Shaping a minibinder for a toxin subunit from Ignavibacteriota

A tyrosine on one of the target's helices stands out at this site, with several binder side chains gathered around it. The target is the toxin subunit of an Ignavibacteriota toxin-antitoxin system, and the binder has 67 residues in three helices. All structures and outcomes here are predicted by a model, and none has been checked by experiment.

Target: MSLTKEKILEELRNRKDILINEYDVKSISLAGSYATNKNNENSDIDFIVEFNKASYDSLFNLKNFLENLFTKRVDIIRLRPSIKKRSLDLIKKDMINV

Starting binder: NEEEGEDEEVRRELAFLANQRFVDNMIYELGKRGVSREEIREIVLDFIRRFPEFRPLIDYVEEFFAN

This is the structural model for those sequences.
Amino acid sequence: MSLTKEKILEELRNRKDILINEYDVKSISLAGSYATNKNNENSDIDFIVEFNKASYDSLFNLKNFLENLFTKRVDIIRLRPSIKKRSLDLIKKDMINV
Amino acid sequence: NEEEGEDEEVRRELAFLANQRFVDNMIYELGKRGVSREEIREIVLDFIRRFPEFRPLIDYVEEFFAN
């Protein structure tokens, strides 16, 4: 069965505590082709993520975890805490919060 | 005017995020190939020094590997 927006959101919501507690995630949202239902079998899954304290370990472990979970390439757009609200609003136009 | 200045600031911030995304992907792919954390740091910093549009990421990269 092909991977869908709804399935991705369900899997992430079920794992929200793990994402927060083990992967240092402050927030995570689905973006890109899966968020807009324009995905195909070759599409990467795009996430927009804010970490509490971004590091090599947090990025590598999360990206690896998500790729194993969905058996797909995962691309992470990492937000800094200092991002301007106007920039954030533009980035968020086509994303779905988890 | 202030509106044009704000649009330019947003444009620079979005460019920073795109460049950060590129560097984050480079770091991840090197790590997947078994390159050590120390070697990845050096490869990425050397890349940033060579390509001026990535220079704003220097502090980000140093902080990223310090933790």
């Amino acid at each position: 069965m092909s991977l869908t927006k709804e399935k991705i959101l369900e899997e992430l919501r079920n794992r929200k505590d793990i994402l927060i507690n083990e992967y240092d995630v402050k927030s995570i949202s689905l973006a890109g082709s899966y968020a807009t239902n324009k995905n195909n079998e070759n599409s990467d899954i795009d996430f927009i993520v804010e970490f509490n304290k971004a590091s090599y370990d947090s990025l590598f472990n999360l990206k690896n975890f998500l790729e194993n979970l969905f058996t797909k390439r995962v691309d992470i757009i990492r937000l800094r805490p200092s991002i301007k609200k106007r920039s954030l609003d533009l980035i968020k136009k086509d994303m779905i919060n988890v | 005017n202030e509106e044009e200045g704000e649009d330019e600031e947003v444009r620079r911030e979005l460019a920073f995020l795109a460049n950060q995304r590129f560097v984050d992907n480079m770091i991840y792919e090197l790590g997947k190939r078994g390159v050590s954390r120390e070697e990845i740091r050096e490869i990425v910093l050397d890349f940033i020094r060579r390509f001026p549009e990535f220079r704003p990421l220097i502090d980000y990269v140093e902080e990223f590997f310090a933790n």

That tyrosine is the target's Y56. Edits always name binder residues, and each variant is compared with the baseline, the best design so far.

The binder's F16, in helix 1, rests against the target's R80. Is there a predicted binding penalty from F16Y? Yes, a penalty. Y16 rests on the same arginine, and the binder's N67 gains contact with the target's S55. These contacts do not explain the loss.

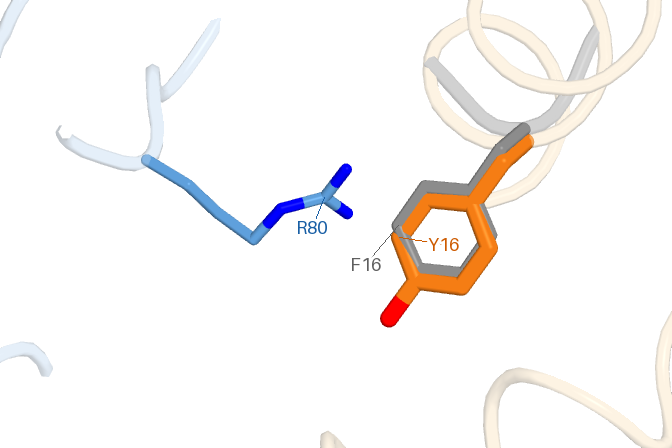
F16Y beside the target's R80, with the old side chain gray, the new one orange and target residues blue. Each close-up shows one of several predicted models, with close polar atoms joined by dashes; the discussion ignores those that don't recur across predictions.

Further along helix 1, K32 lies against the target's F60. Would K32H make predicted binding worse or better? Worse. H32 only grazes the target's F60 and N64, probably because its short, rigid side chain cannot follow the ring as lysine's long one does.

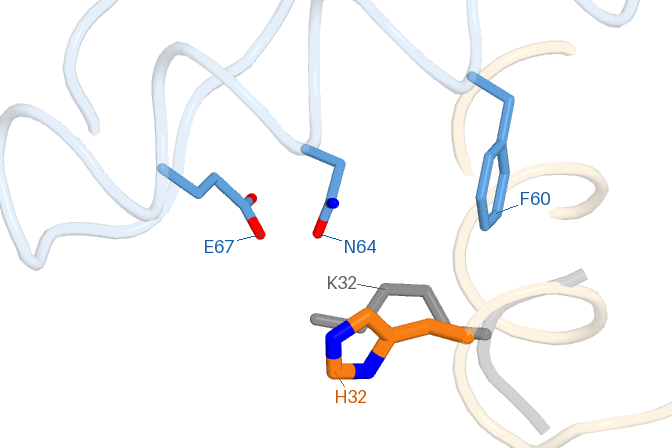
K32H with the target's F60, N64 and E67.

E13, in helix 1, contacts the target's I83, K84 and S87, hydrogen bonding to the serine. Does E13D hurt or help modelled binding? It helps, and becomes the baseline. D13 keeps I83 and S87 and adds a hydrogen bond to the K84 backbone, although the binder's E9 loses its salt bridge to K84. The shorter acid may suit that backbone in this setting.

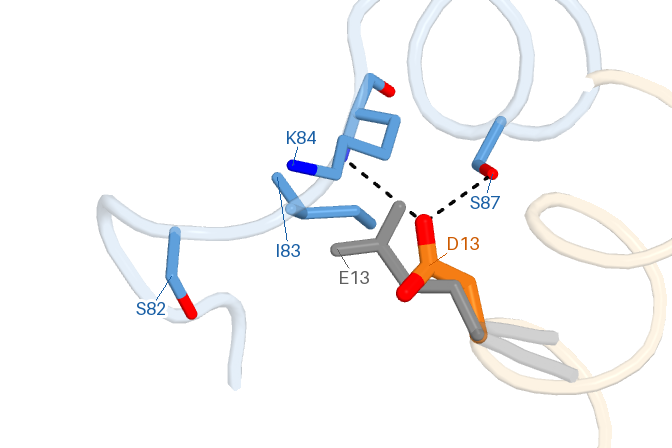
E13D with the target's S82, I83, K84 and S87.

In helix 1, E6 and D7 form salt bridges with the target's R86, while L17 leans on its I91. Does E6G+D7E+L17K weaken or strengthen the predicted association? It weakens it greatly, and the model cannot place the binder reliably. Removing an acid and putting a charge near a hydrophobic surface could both contribute, but the edits cannot be separated.

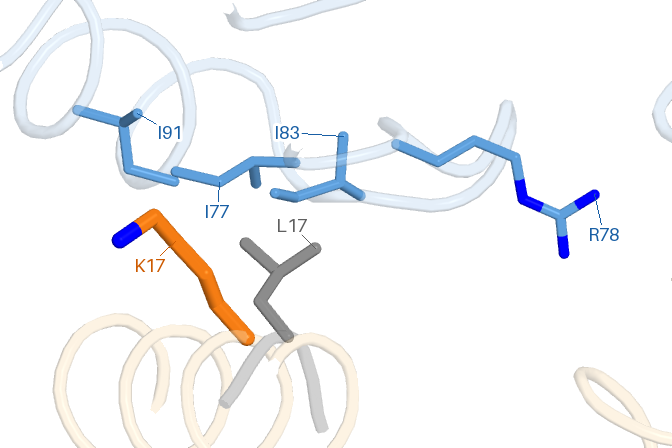
L17K with the target's I77, R78, I83 and I91.

On the baseline carrying D13, F16 still meets the target's R80. Any computed binding penalty from F16Y here? Yes. Y16 stays on R80, while the binder's K32 trades a hydrogen bond with the target's N64 for a salt bridge with E67. No cause is evident.

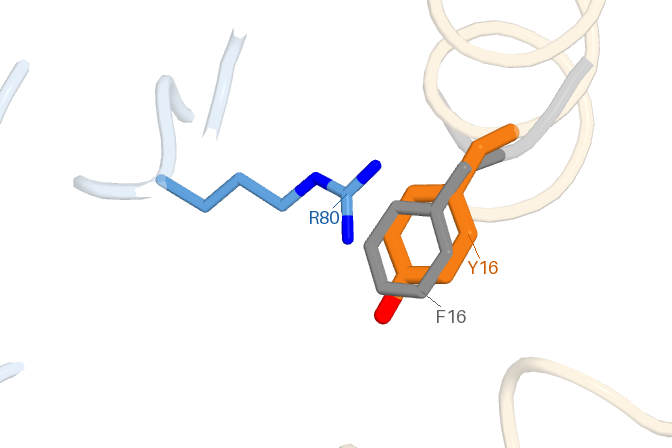
F16Y beside the target's R80.

In helix 1, E3 skims the target's R86, and Y28 covers its F60, K63, N64 and E67, hydrogen bonding to the last. F65, in helix 3, touches the target's Y56. Would E3D+Y28L+F65W make expected binding worse or better? Worse. D3 still skims R86, L28 meets L59, F60 and K63 but loses N64 and E67, and W65 finds no lasting contact. The binder's N25 and K32 lose contacts too. Either aromatic replacement might be responsible.

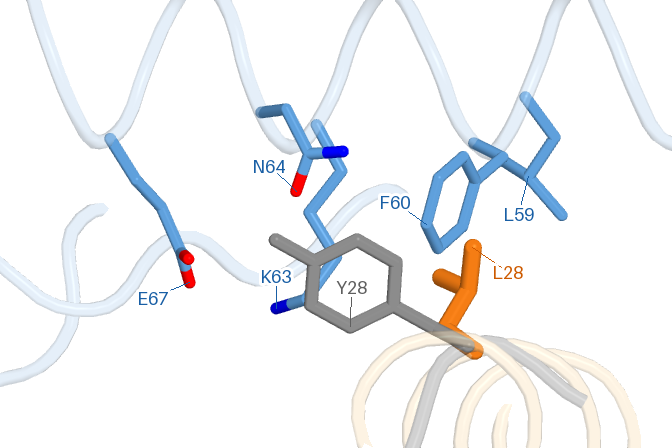
Y28L with the target's L59, F60, K63, N64 and E67.

F64, in helix 3, sits against the target's A54, S55, Y56, L59 and R78, with a backbone hydrogen bond to Y56. Does F64L hurt or help predicted binding? It helps, and joins the baseline. L64 keeps that bond and the first three contacts, and the binder's V10 picks up the target's L90. A smaller hydrophobic side chain may let the whole binder settle more comfortably.

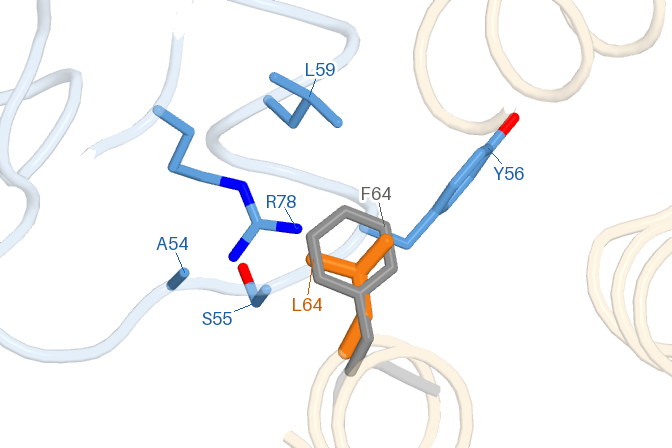
F64L with the target's A54, S55, Y56, L59 and R78.

With D13 and L64 in place, F16 remains on the target's R80. Does F16Y weaken or strengthen the modelled association? It weakens it. Y16 keeps R80, but the binder's Q20 and D24 lose, respectively, packing and a salt bridge with the target's R78. Those losses may matter here, though they were not seen with the earlier tyrosine variants.

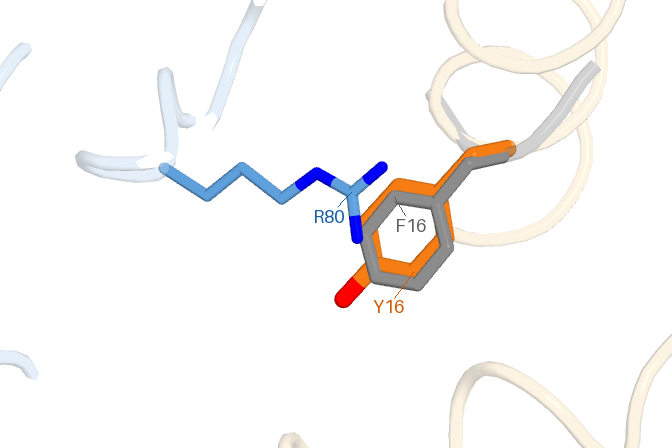
F16Y next to the target's R80.

The binder's last residue, N67, touches the target's K53 and S55 and hydrogen bonds to its A54 backbone. Any predicted binding penalty from N67Q? Essentially none, and no bonus either, so the baseline stands. Q67 retains only S55, suggesting that this terminal side chain contributes little.

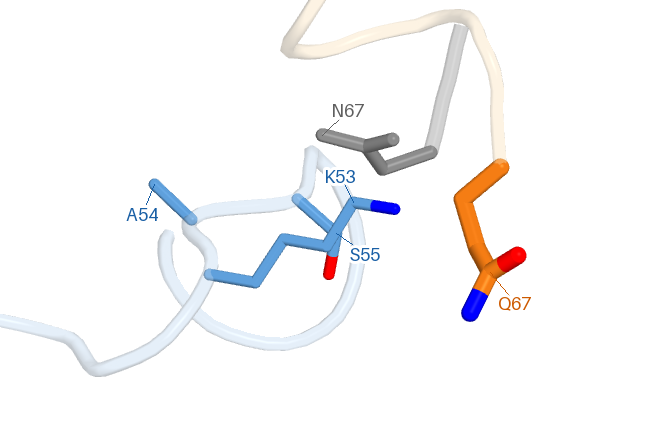
N67Q with the target's K53, A54 and S55.

In helix 1, D13 touches the target's I83 and hydrogen bonds to S87 and the K84 backbone. F16 lies on the target's R80, and D24 touches its L59 and pairs with R78. Would D13E+F16Y+D24A make computed binding worse or better? Better, and all three edits enter the baseline. E13 forms a salt bridge with R80, Y16 rests on that arginine, and A24 has no stable contact. The binder's E63 now pairs with R78, and its L64 reaches L59.

Both F16Y and an E13 in place of D13 have fared worse in earlier comparisons, so context evidently matters. Removing D24 may free R78 for a better partner, but no variant isolates that edit.

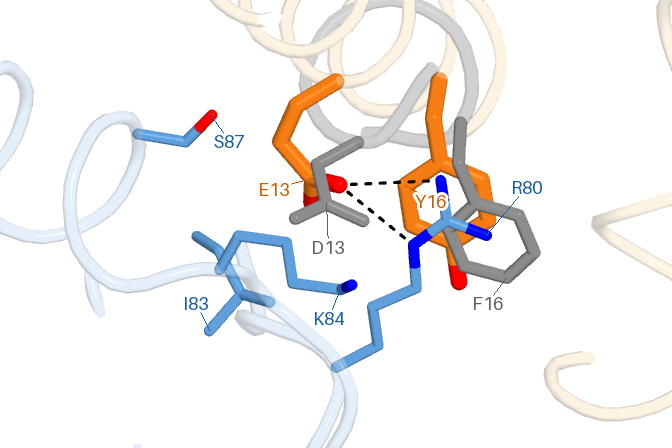
D13E+F16Y with the target's R80, I83, K84 and S87.

E9, in helix 1, lies along the target's K84. Does E9L hurt or help expected binding? Neither to any real degree, and E9 stays. L9 merely brushes the target's S87, so the K84 contact seems dispensable.

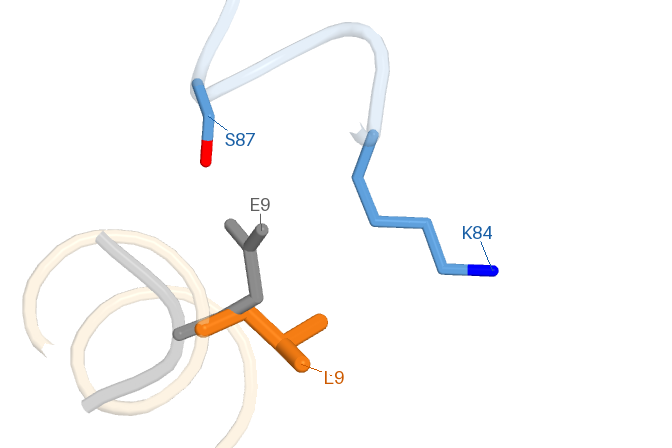
E9L with the target's K84 and S87.

Beside that E9 contact with the target's K84, E13 pairs with R80 and touches I83 and S87. L64 meets the target's A54, S55 and L59 and bonds to the Y56 backbone. Does E9L+E13Q+L64I weaken or strengthen the predicted association? It weakens it sharply. L9 touches K84 and I64 keeps leucine's contacts, while Q13 gains hydrogen bonds around S82, K84 and S87 but loses the salt bridge. Since E9L alone is neutral, suspicion falls on the lost charge or on isoleucine's branching close to the backbone.

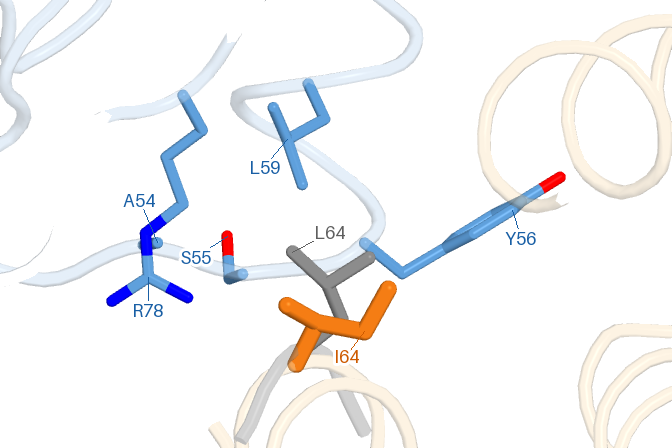
L64I with the target's A54, S55, Y56, L59 and R78.

Y60, in helix 3, presses against the target's R78. Any modelled binding penalty from Y60F? Yes. The phenylalanine keeps R78 and some helix 1 contacts return, but the binder's L64 loses the target's L59. The hydroxyl, which hydrogen bonds to R78 in the starting design, may help position helix 3.

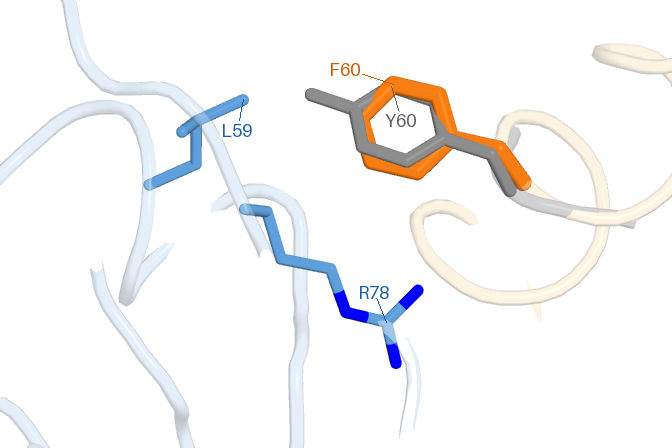
Y60F with the target's L59 and R78.

E13 pairs with the target's R80, L17 now touches its L79, and Y60 lies on its R78. Would E13I+L17R+Y60F make predicted binding worse or better? Much worse. I13 shifts to S87 and I91 without the salt bridge, R17 meets I77, and the binder's F60 stays on R78. Y60F is costly alone, and losing an acid while adding an arginine near this basic stretch plausibly adds to the cost.

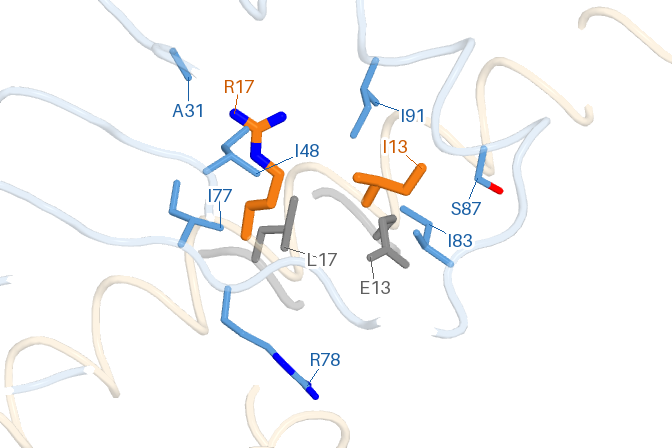
E13I+L17R with the target's A31, I48, I77, R78, I83, S87 and I91.

In the current baseline, N67 makes a backbone hydrogen bond to the target's K53. Does N67Q hurt or help computed binding? Neither, so N67 stays. Q67 leans on K53 instead, again suggesting a tolerant chain end.

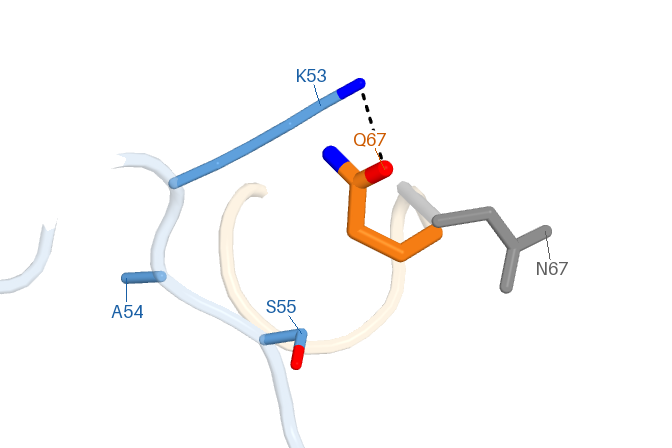
N67Q near the target's K53, A54 and S55.

In helix 1, E6 pairs with the target's R86 and N25 hydrogen bonds to its K63. R37, in helix 2, touches the target's Y56 and pairs with D57. Does E6W+N25W+R37M weaken or strengthen the expected association? It weakens it. W6 and M37 still touch R86 and Y56 but cannot form salt bridges, and W25 has no consistent partner. The lost polar pairings probably matter, though their shares are unknown.

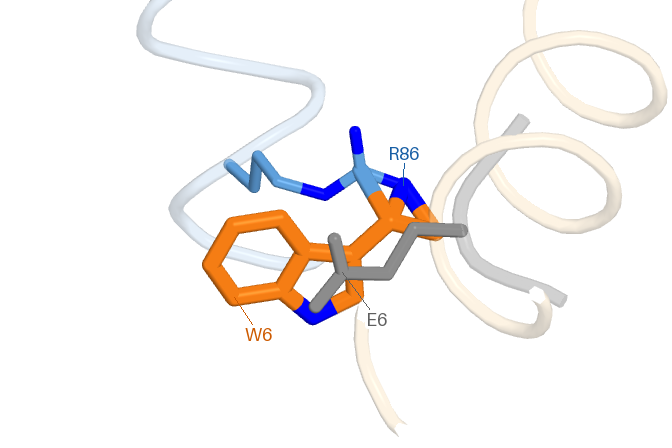
E6W beside the target's R86.

R12, in helix 1, hardly reaches the target's R80. Any predicted binding penalty from R12L? No appreciable penalty or bonus, and the baseline is unchanged. L12 makes no lasting contact, as suits a position at the edge of the interface.

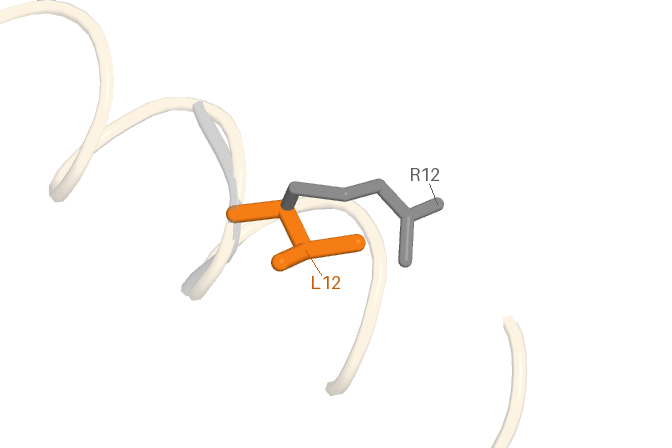
R12L, with no target residue close enough to be drawn.

The best design overall carries F16Y+D24A+F64L, with position 13 back at glutamate. It is predicted to bind far better than the start, with a confidently modelled interface.

Final binder: NEEEGEDEEVRRELAYLANQRFVANMIYELGKRGVSREEIREIVLDFIRRFPEFRPLIDYVEELFAN

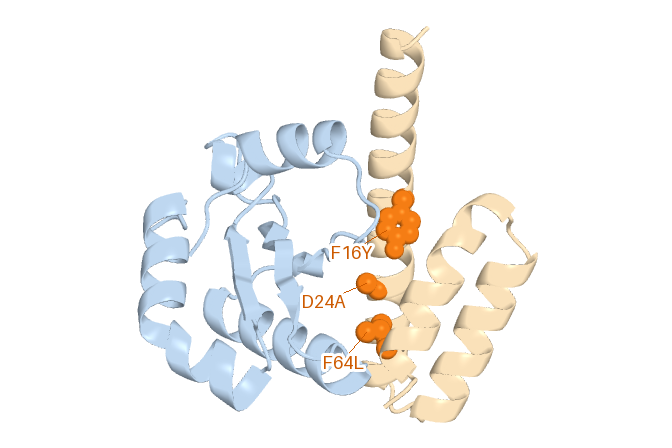
The final complex, with the target pale blue, the binder pale orange and side chains that differ from the start as orange spheres.

The predictions favor a binder that meets this target's arginines with acids: E6 and D7 for R86, E13 for R80 and E63 for R78. The binder's R21 and R37 supply positive charge to the target's D46, D75 and D57, though none of these pairs is probed by removing it alone. Around the target's Y56, the favored design places I27, I40 and F65, with leucine preferred to phenylalanine at 64. It keeps Y28 and a long K32 over the target's F60, a polar N25 at its K63, and Y60 against its R78. Binder positions 9, 12 and 67 tolerate the changes tried.

The predictions discourage histidine at 32, phenylalanine at 60 and, on evidence from combined edits only, a neutral residue at 13 or a positive charge replacing L17. They favor tyrosine at 16 only in the company of E13 and A24, so that set is best carried together.